Mutating a nanobody against a Cyanothece sugar fermentation stimulation protein homolog

The target, a sugar fermentation stimulation protein homolog from Cyanothece sp., has this sequence: MAEWIYQYPPLLAGTLLQRYKRFFADIELESGEVITAHCPNTGPMTGISTPGSRVQVSRSNNPNRKLAYTWEMIQVEDTEPTWVGVNTGLPNQVTKLVLAAHLIPELGDYDQIRFEVPYGSEKSRVDFLLTGSDRPPTYVEVKSTTWTKGQLALFPDTVTTRGQKHIRELMALLPAHQAVMLYFINRGDCHQFAPGESADPVYAQLLRTAVAAGLQVLPCRFEITPEGICYLGLADLVL

The starting binder is a nanobody of 113 residues: QVQLVESGGGLVQPGRSLRLSCAASGYDFDDFSFAWYRQAPGKQRELVASIFPDGDTDYADSVKGRFTISRDNGKNTVYLQMNSLKPEDTAVYYCNVLDLDYWGQGTQVTVSS

Predicted structure:
Amino acid sequence: MAEWIYQYPPLLAGTLLQRYKRFFADIELESGEVITAHCPNTGPMTGISTPGSRVQVSRSNNPNRKLAYTWEMIQVEDTEPTWVGVNTGLPNQVTKLVLAAHLIPELGDYDQIRFEVPYGSEKSRVDFLLTGSDRPPTYVEVKSTTWTKGQLALFPDTVTTRGQKHIRELMALLPAHQAVMLYFINRGDCHQFAPGESADPVYAQLLRTAVAAGLQVLPCRFEITPEGICYLGLADLVL
Amino acid sequence: QVQLVESGGGLVQPGRSLRLSCAASGYDFDDFSFAWYRQAPGKQRELVASIFPDGDTDYADSVKGRFTISRDNGKNTVYLQMNSLKPEDTAVYYCNVLDLDYWGQGTQVTVSS
Repeated sequence: MAEWIYQYPPLLAGTLLQRYKRFFADIELESGEVITAHCPNTGPMTGISTPGSRVQVSRSNNPNRKLAYTWEMIQVEDTEPTWVGVNTGLPNQVTKLVLAAHLIPELGDYDQIRFEVPYGSEKSRVDFLLTGSDRPPTYVEVKSTTWTKGQLALFPDTVTTRGQKHIRELMALLPAHQAVMLYFINRGDCHQFAPGESADPVYAQLLRTAVAAGLQVLPCRFEITPEGICYLGLADLVL
Repeated sequence: QVQLVESGGGLVQPGRSLRLSCAASGYDFDDFSFAWYRQAPGKQRELVASIFPDGDTDYADSVKGRFTISRDNGKNTVYLQMNSLKPEDTAVYYCNVLDLDYWGQGTQVTVSS
């Protein structure tokens, strides 16, 4: 029996007909009904939006939503058939559960987790702050990725001036505090992680500089299934 | 948490212009995609325009050439410039964060003689 850190609500299986306007997905459910689902990933979705692919959708009970369905995952065959999470709102929620369950021993012991904590210059908030009695505060920023070349997960897939700012702000906390960049690899078929040099060479150089200054990088692997999400441990970091 | 506050609605004569603003309180504004929707009385809410972090935009056919969506990442603000307004543009206009499906409370635009 798989041990899920996150369990999906009951999902509906279907086939992707098309993604359009970057946030709509037309999906034929197994019932034959064609629905339009909200696509939370508004990025390029390179390699993970091929029409005809198997998908899973969730149904929202929120009456204020315009679209009742959310596109949750797609099956790809880059190296082997693999479910890839496409709900970009989920990685922080899953990471919260992972931290609460202490599944990442590289983070050491902590007894408090705070969320969305202001830090650095104004307007910046870190995703998580870990604290404990005999340790410096640990600032954790989460980035998710679905972009791969083979089994190598890559982030970012486009220039991200916001991501560059986050690295600089995390680096400024060192060495007085601990700083972590956690990469949520939203697919189980990647065993390595690297910065996406071809998409954002400035980001890649900043990440290397920050690691040399003491930034911890945790490229976390996750198995995505229609039943739930499992933490698989760390991918190898390739700088 | 993202919060959205629309402003700039009002009563205007046909052929005139308005600019709507959507101020987003938040820290990931540069990474988010935004849209303007509108809802006329007795009608379903319809997509008007969308803008993405890479600067790409899209428009409903009924507003192409008259409306322009834009963003100012320095001010965490999304704009809708509405030119050559027609009575059929009368609606409540809503700002939406596409990535999170968060909505503002809306601002009324009335185009009338």

The site is rich in basic side chains, including target K21, R22, R65 and K66 in loops and R162 on a helix. The target also presents F23 and H38 on strands and T42 in a loop. Numbering runs sequentially along each chain, with no antibody scheme. Every structure and effect on binding here is computed, and none is measured.

The binder bearing L98I, in CDR3, is predicted to stick to the target far better than the starting design. Both side chains rest against target F23, with a backbone hydrogen bond to target H38. Nearby, binder D101 gains packing against target R65, while binder D99 loses its hydrogen bond to target T42. Isoleucine branches closer to the backbone and may seat the loop differently, though the contacts hardly explain so large a gain. This becomes the parent sequence.

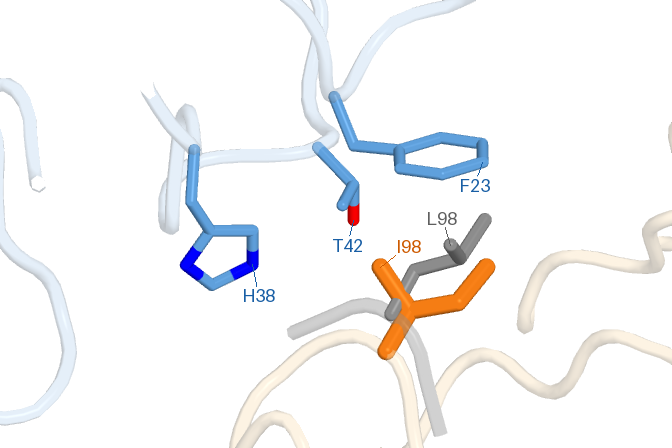
L98I with target F23, H38 and T42, showing the old side chain in gray, the new in orange and target residues in blue. Each close-up shows one of several predicted models, with close polar atoms joined by dashes; the description keeps to bonds found in a majority of the models.

Following D31G in CDR1 and D99Q in CDR3, the binder is expected to hold less tightly than the parent sequence, which we keep. Glycine gives up packing and a salt bridge with target R162, and binder D30 also loses its packing there. Glutamine hydrogen-bonds to target T42, which aspartate only grazed. This mutant alone cannot tell us which mutation costs more.

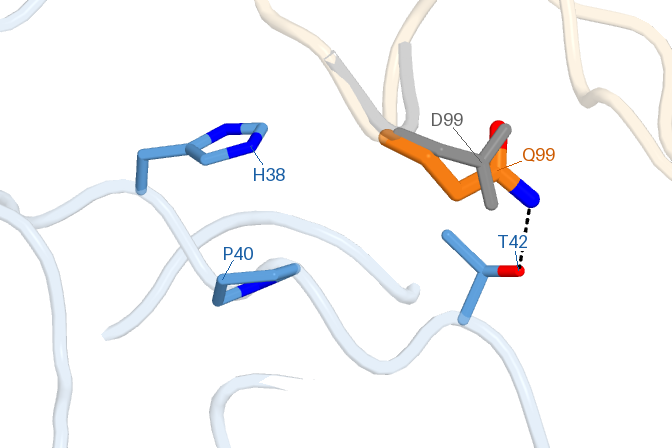
D99Q with target H38, P40 and T42.

The modelled effect of Y27R in CDR1 with F52H in CDR2 is reduced target engagement, so neither is kept. Arginine retains tyrosine's contact with target E116 and trades packing on target R125 for a salt bridge to D127. Histidine still lies against target R22 and F23 but loses T42, which binder I98 and D99 now contact. The new interactions apparently do not cover the losses, and either mutation could be responsible.

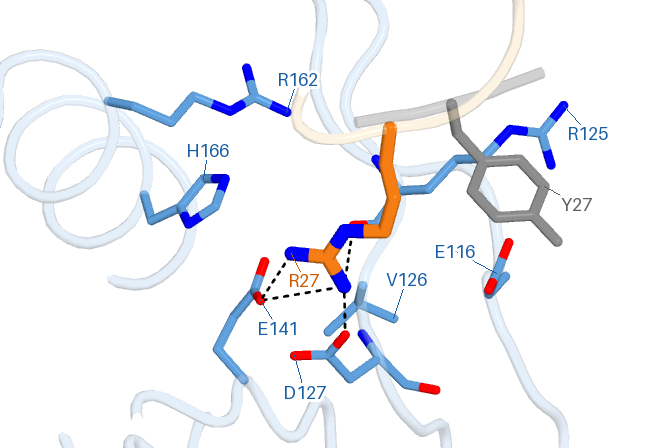
Y27R with nearby target residues, including E116, R125 and D127.

In the F52E mutant, predicted recognition is far poorer, and the parent sequence stays. The CDR2 phenylalanine sits against target R22, F23 and T42, whereas the mutant cannot be placed reliably on the target. I infer that this spot needs a broad nonpolar face more than a charge to pair with target R22.

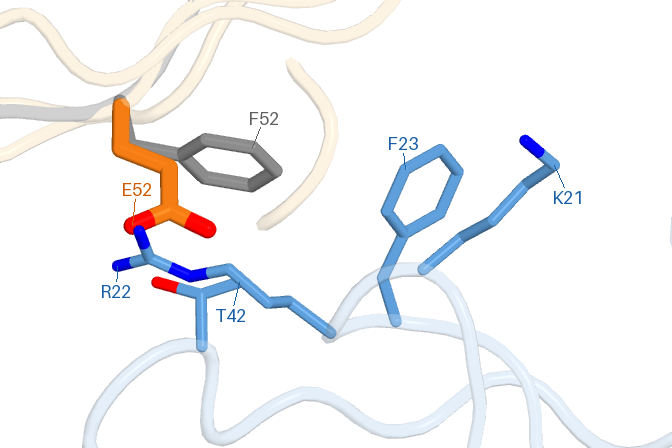
F52E laid onto the parent's pose, with target K21, R22, F23 and T42.

With Y27W in CDR1, computed binding stays about where it was, and we keep tyrosine. Tryptophan maintains the packing against target R125 but loses E116, suggesting some latitude in which aromatic ring sits here.

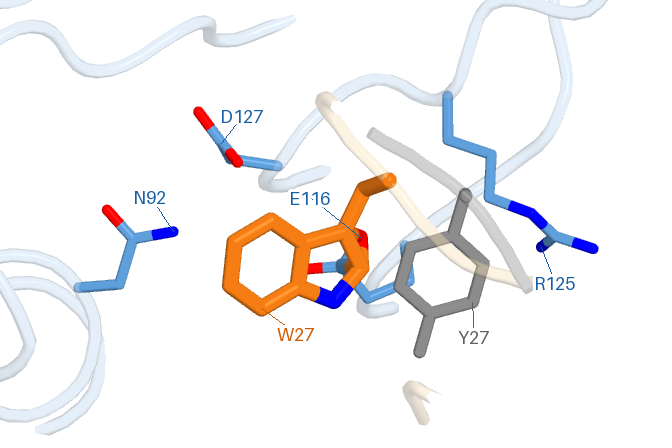
Y27W with target N92, E116, R125 and D127.

The binder bearing D31W in CDR1 is predicted to stick less well than the parent sequence and is set aside. Aspartate both packs against target R162 and forms a salt bridge with it, while tryptophan only packs. It is tempting to blame the missing charge, but the bulky ring may simply suit this loop poorly.

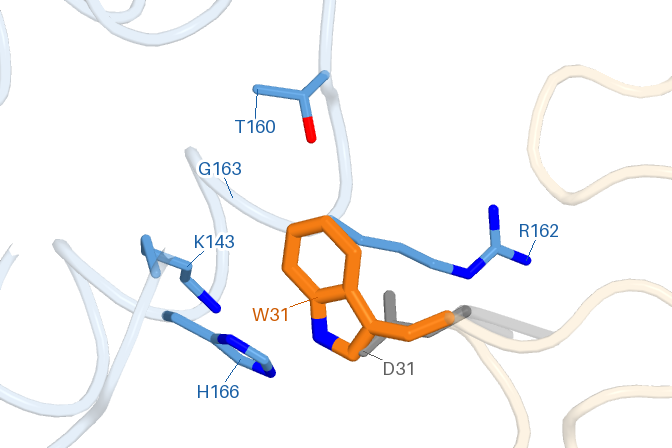
D31W with target K143, T160, R162, G163 and H166.

Following D99Q alone, the binder is expected to hold less tightly, so aspartate stays. This CDR3 position goes from brushing target H38, P40 and T42 to hydrogen-bonding with T42. On such a basic surface, the negative charge may be worth more than that bond. This mutation could also account for the loss in the earlier pairing with D31G.

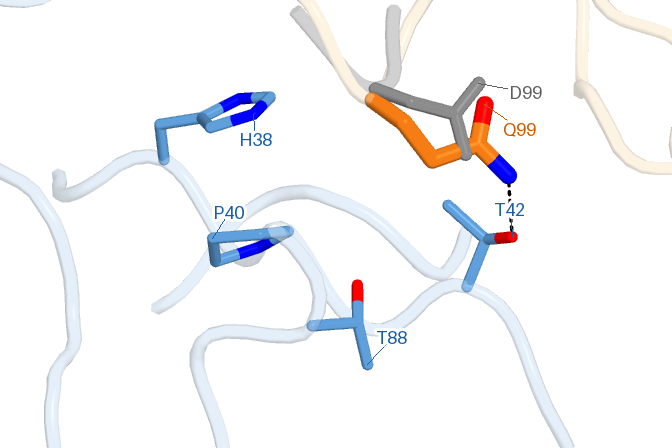
D99Q with target H38, P40, T42 and T88.

The modelled effect of I98N with D101G, both in CDR3, is sharply reduced engagement, and both are dropped. In the parent sequence, I98 rests on target F23, and D101 packs against target R65 and forms a salt bridge with it. The mutant has no dependable bound structure. Removing a hydrophobic contact and a charge pair together is plausibly too much, but their shares cannot be separated.

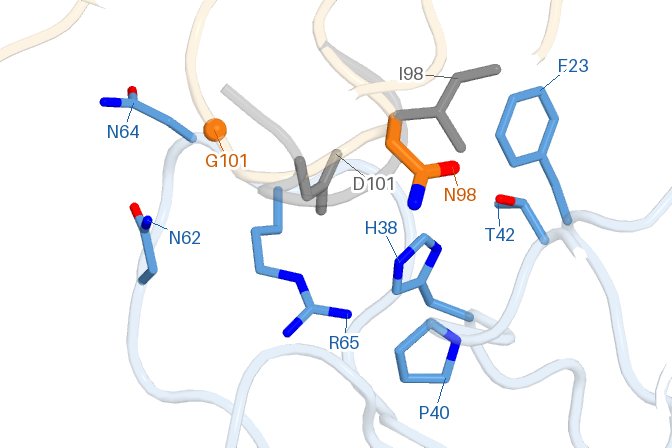
I98N and D101G with nearby target residues, including F23, H38 and R65.

With I98V, computed binding goes down, and isoleucine stays. Valine preserves both the contact with target F23 and the backbone hydrogen bond to target H38, so the contacts offer no clear explanation. It has the same branching with one carbon fewer, and perhaps fills the space less completely.

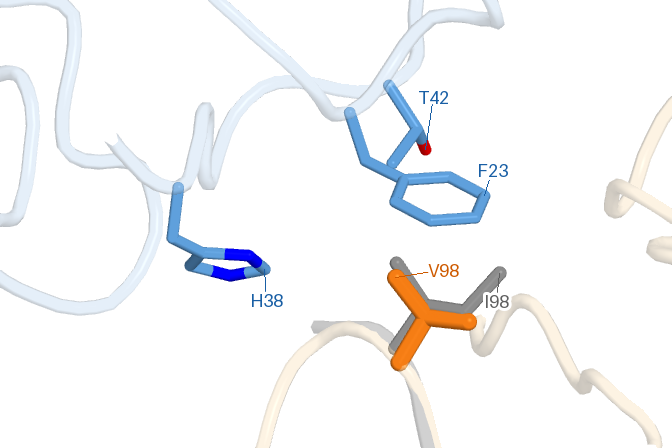
I98V with target F23, H38 and T42.

In the mutant with D31G alone, predicted recognition is better, making this the new parent sequence. Packing and a salt bridge with target R162 dwindle to a glancing contact, and binder D30 loses its packing there too. However, binder D28 no longer sits near the like charge of target D127, and binder framework residue R45 gains a hydrogen bond to the backbone of target N64. Glycine may let CDR1 relax away from repulsion. The salt bridge is evidently dispensable, which points to bulk as tryptophan's problem.

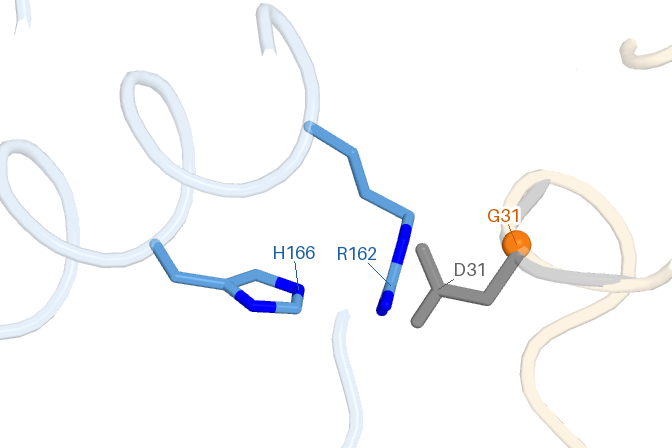
D31G with target R162 and H166.

The binder bearing I98F in CDR3 is predicted to stick far worse than the parent sequence and is discarded. Isoleucine fits against target F23 beside the backbone bond to H38, but the mutant finds no convincing placement. The ring is probably too large for a position that distinguishes even leucine from isoleucine.

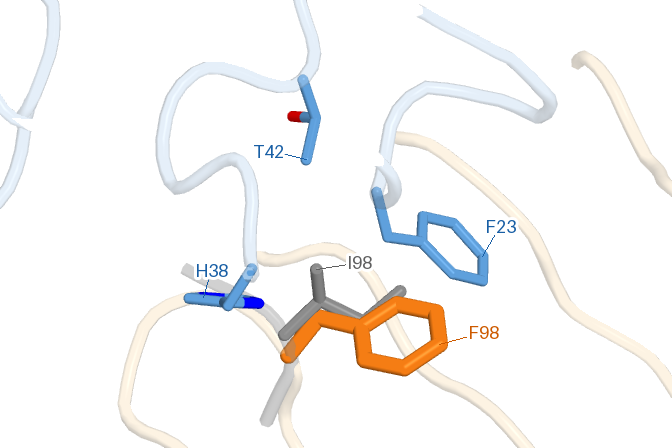
I98F with target F23, H38 and T42.

Following D56E in CDR2, the binder is expected to hold about as tightly as the parent sequence, which is retained. Either acid forms a salt bridge with target R22, so side-chain length seems to matter little here.

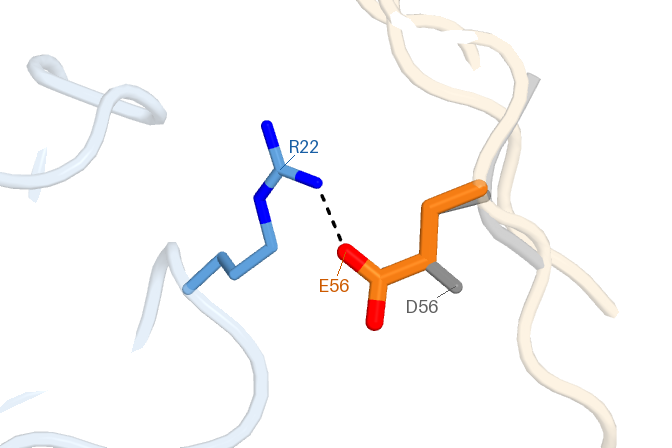
D56E with target R22.

The modelled effect of D99E with D101E, both in CDR3, is improved engagement, and both enter the parent sequence. Where binder D99 only skimmed target P40 and T42, E99 packs against T42 and hydrogen-bonds to it. Binder E101 keeps the packing and salt bridge with target R65 and also reaches target H38. In the binder framework, W103 replaces R45 in bonding to the backbone of target N64 and leaves target K66, while S50 leaves target F23. Glutamate may help by adding reach without the charge loss of D99Q, although neither mutation is tested alone.

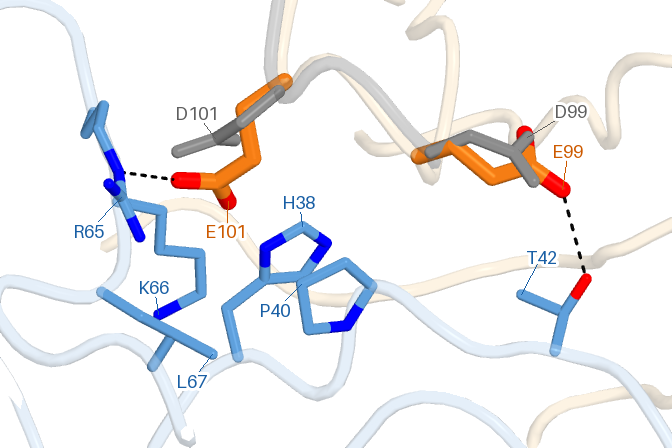
D99E and D101E with target H38, P40, T42, R65, K66 and L67.

In the F52Y mutant, predicted recognition is poorer, so CDR2 keeps its phenylalanine. Tyrosine preserves the packing on target R22, F23 and T42 and adds a hydrogen bond to the backbone of target K21. Binder D58, however, loses its salt bridge to that lysine, so the hydroxyl may cost a better interaction than it supplies.

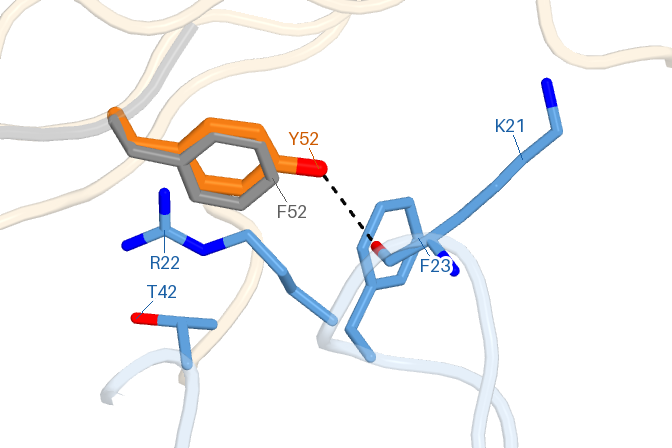
F52Y with target K21, R22, F23 and T42.

With G26Y in CDR1, computed binding is essentially unchanged, and glycine stays. It only brushes target R125, and tyrosine makes no lasting contact, as one would expect at the rim of an interface.

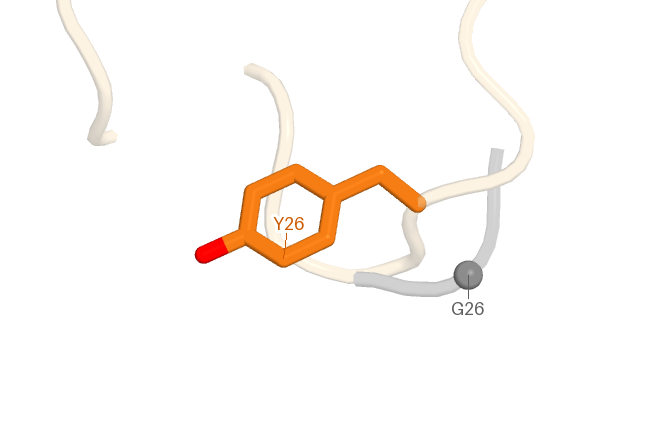
G26Y, with no target residue close enough to be drawn.

The best design carries D31G, L98I, D99E and D101E, and is predicted to bind far better than the start, with a confidently modelled interface: QVQLVESGGGLVQPGRSLRLSCAASGYDFDGFSFAWYRQAPGKQRELVASIFPDGDTDYADSVKGRFTISRDNGKNTVYLQMNSLKPEDTAVYYCNVIELEYWGQGTQVTVSS

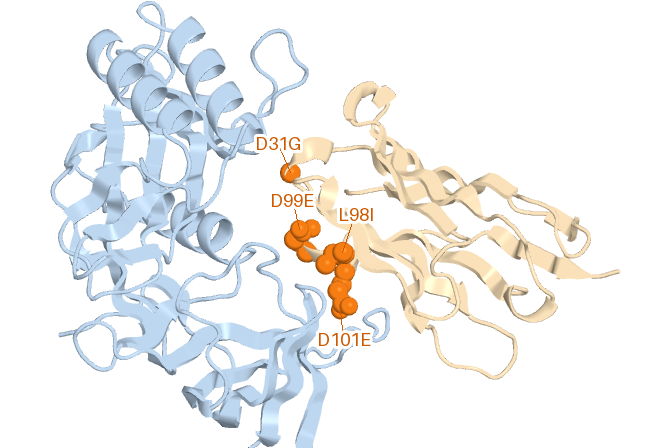
The final complex, with the target in pale blue, the binder in pale orange and side chains that differ from the start as orange spheres.

For this target, the predictions favor a closely fitted hydrophobic center surrounded by acids. Binder I98 and F52, with framework L47, cover target F23. Isoleucine is the best residue tried at binder position 98, and phenylalanine at 52. Around them, binder D54 and D56 pair with target R22, binder D58 with target K21, and binder D28 with target R162. In CDR3, glutamates at 99 and 101 are favored as a pair, reaching target T42, H38 and R65. Binder position 31 does best as glycine, while 26, 27 and 56 tolerate the single mutations tried. The predictions argue against shrinking or enlarging I98, adding polarity at 52, putting bulk at 31, or trading the charge at 99 for a neutral hydrogen-bonding group.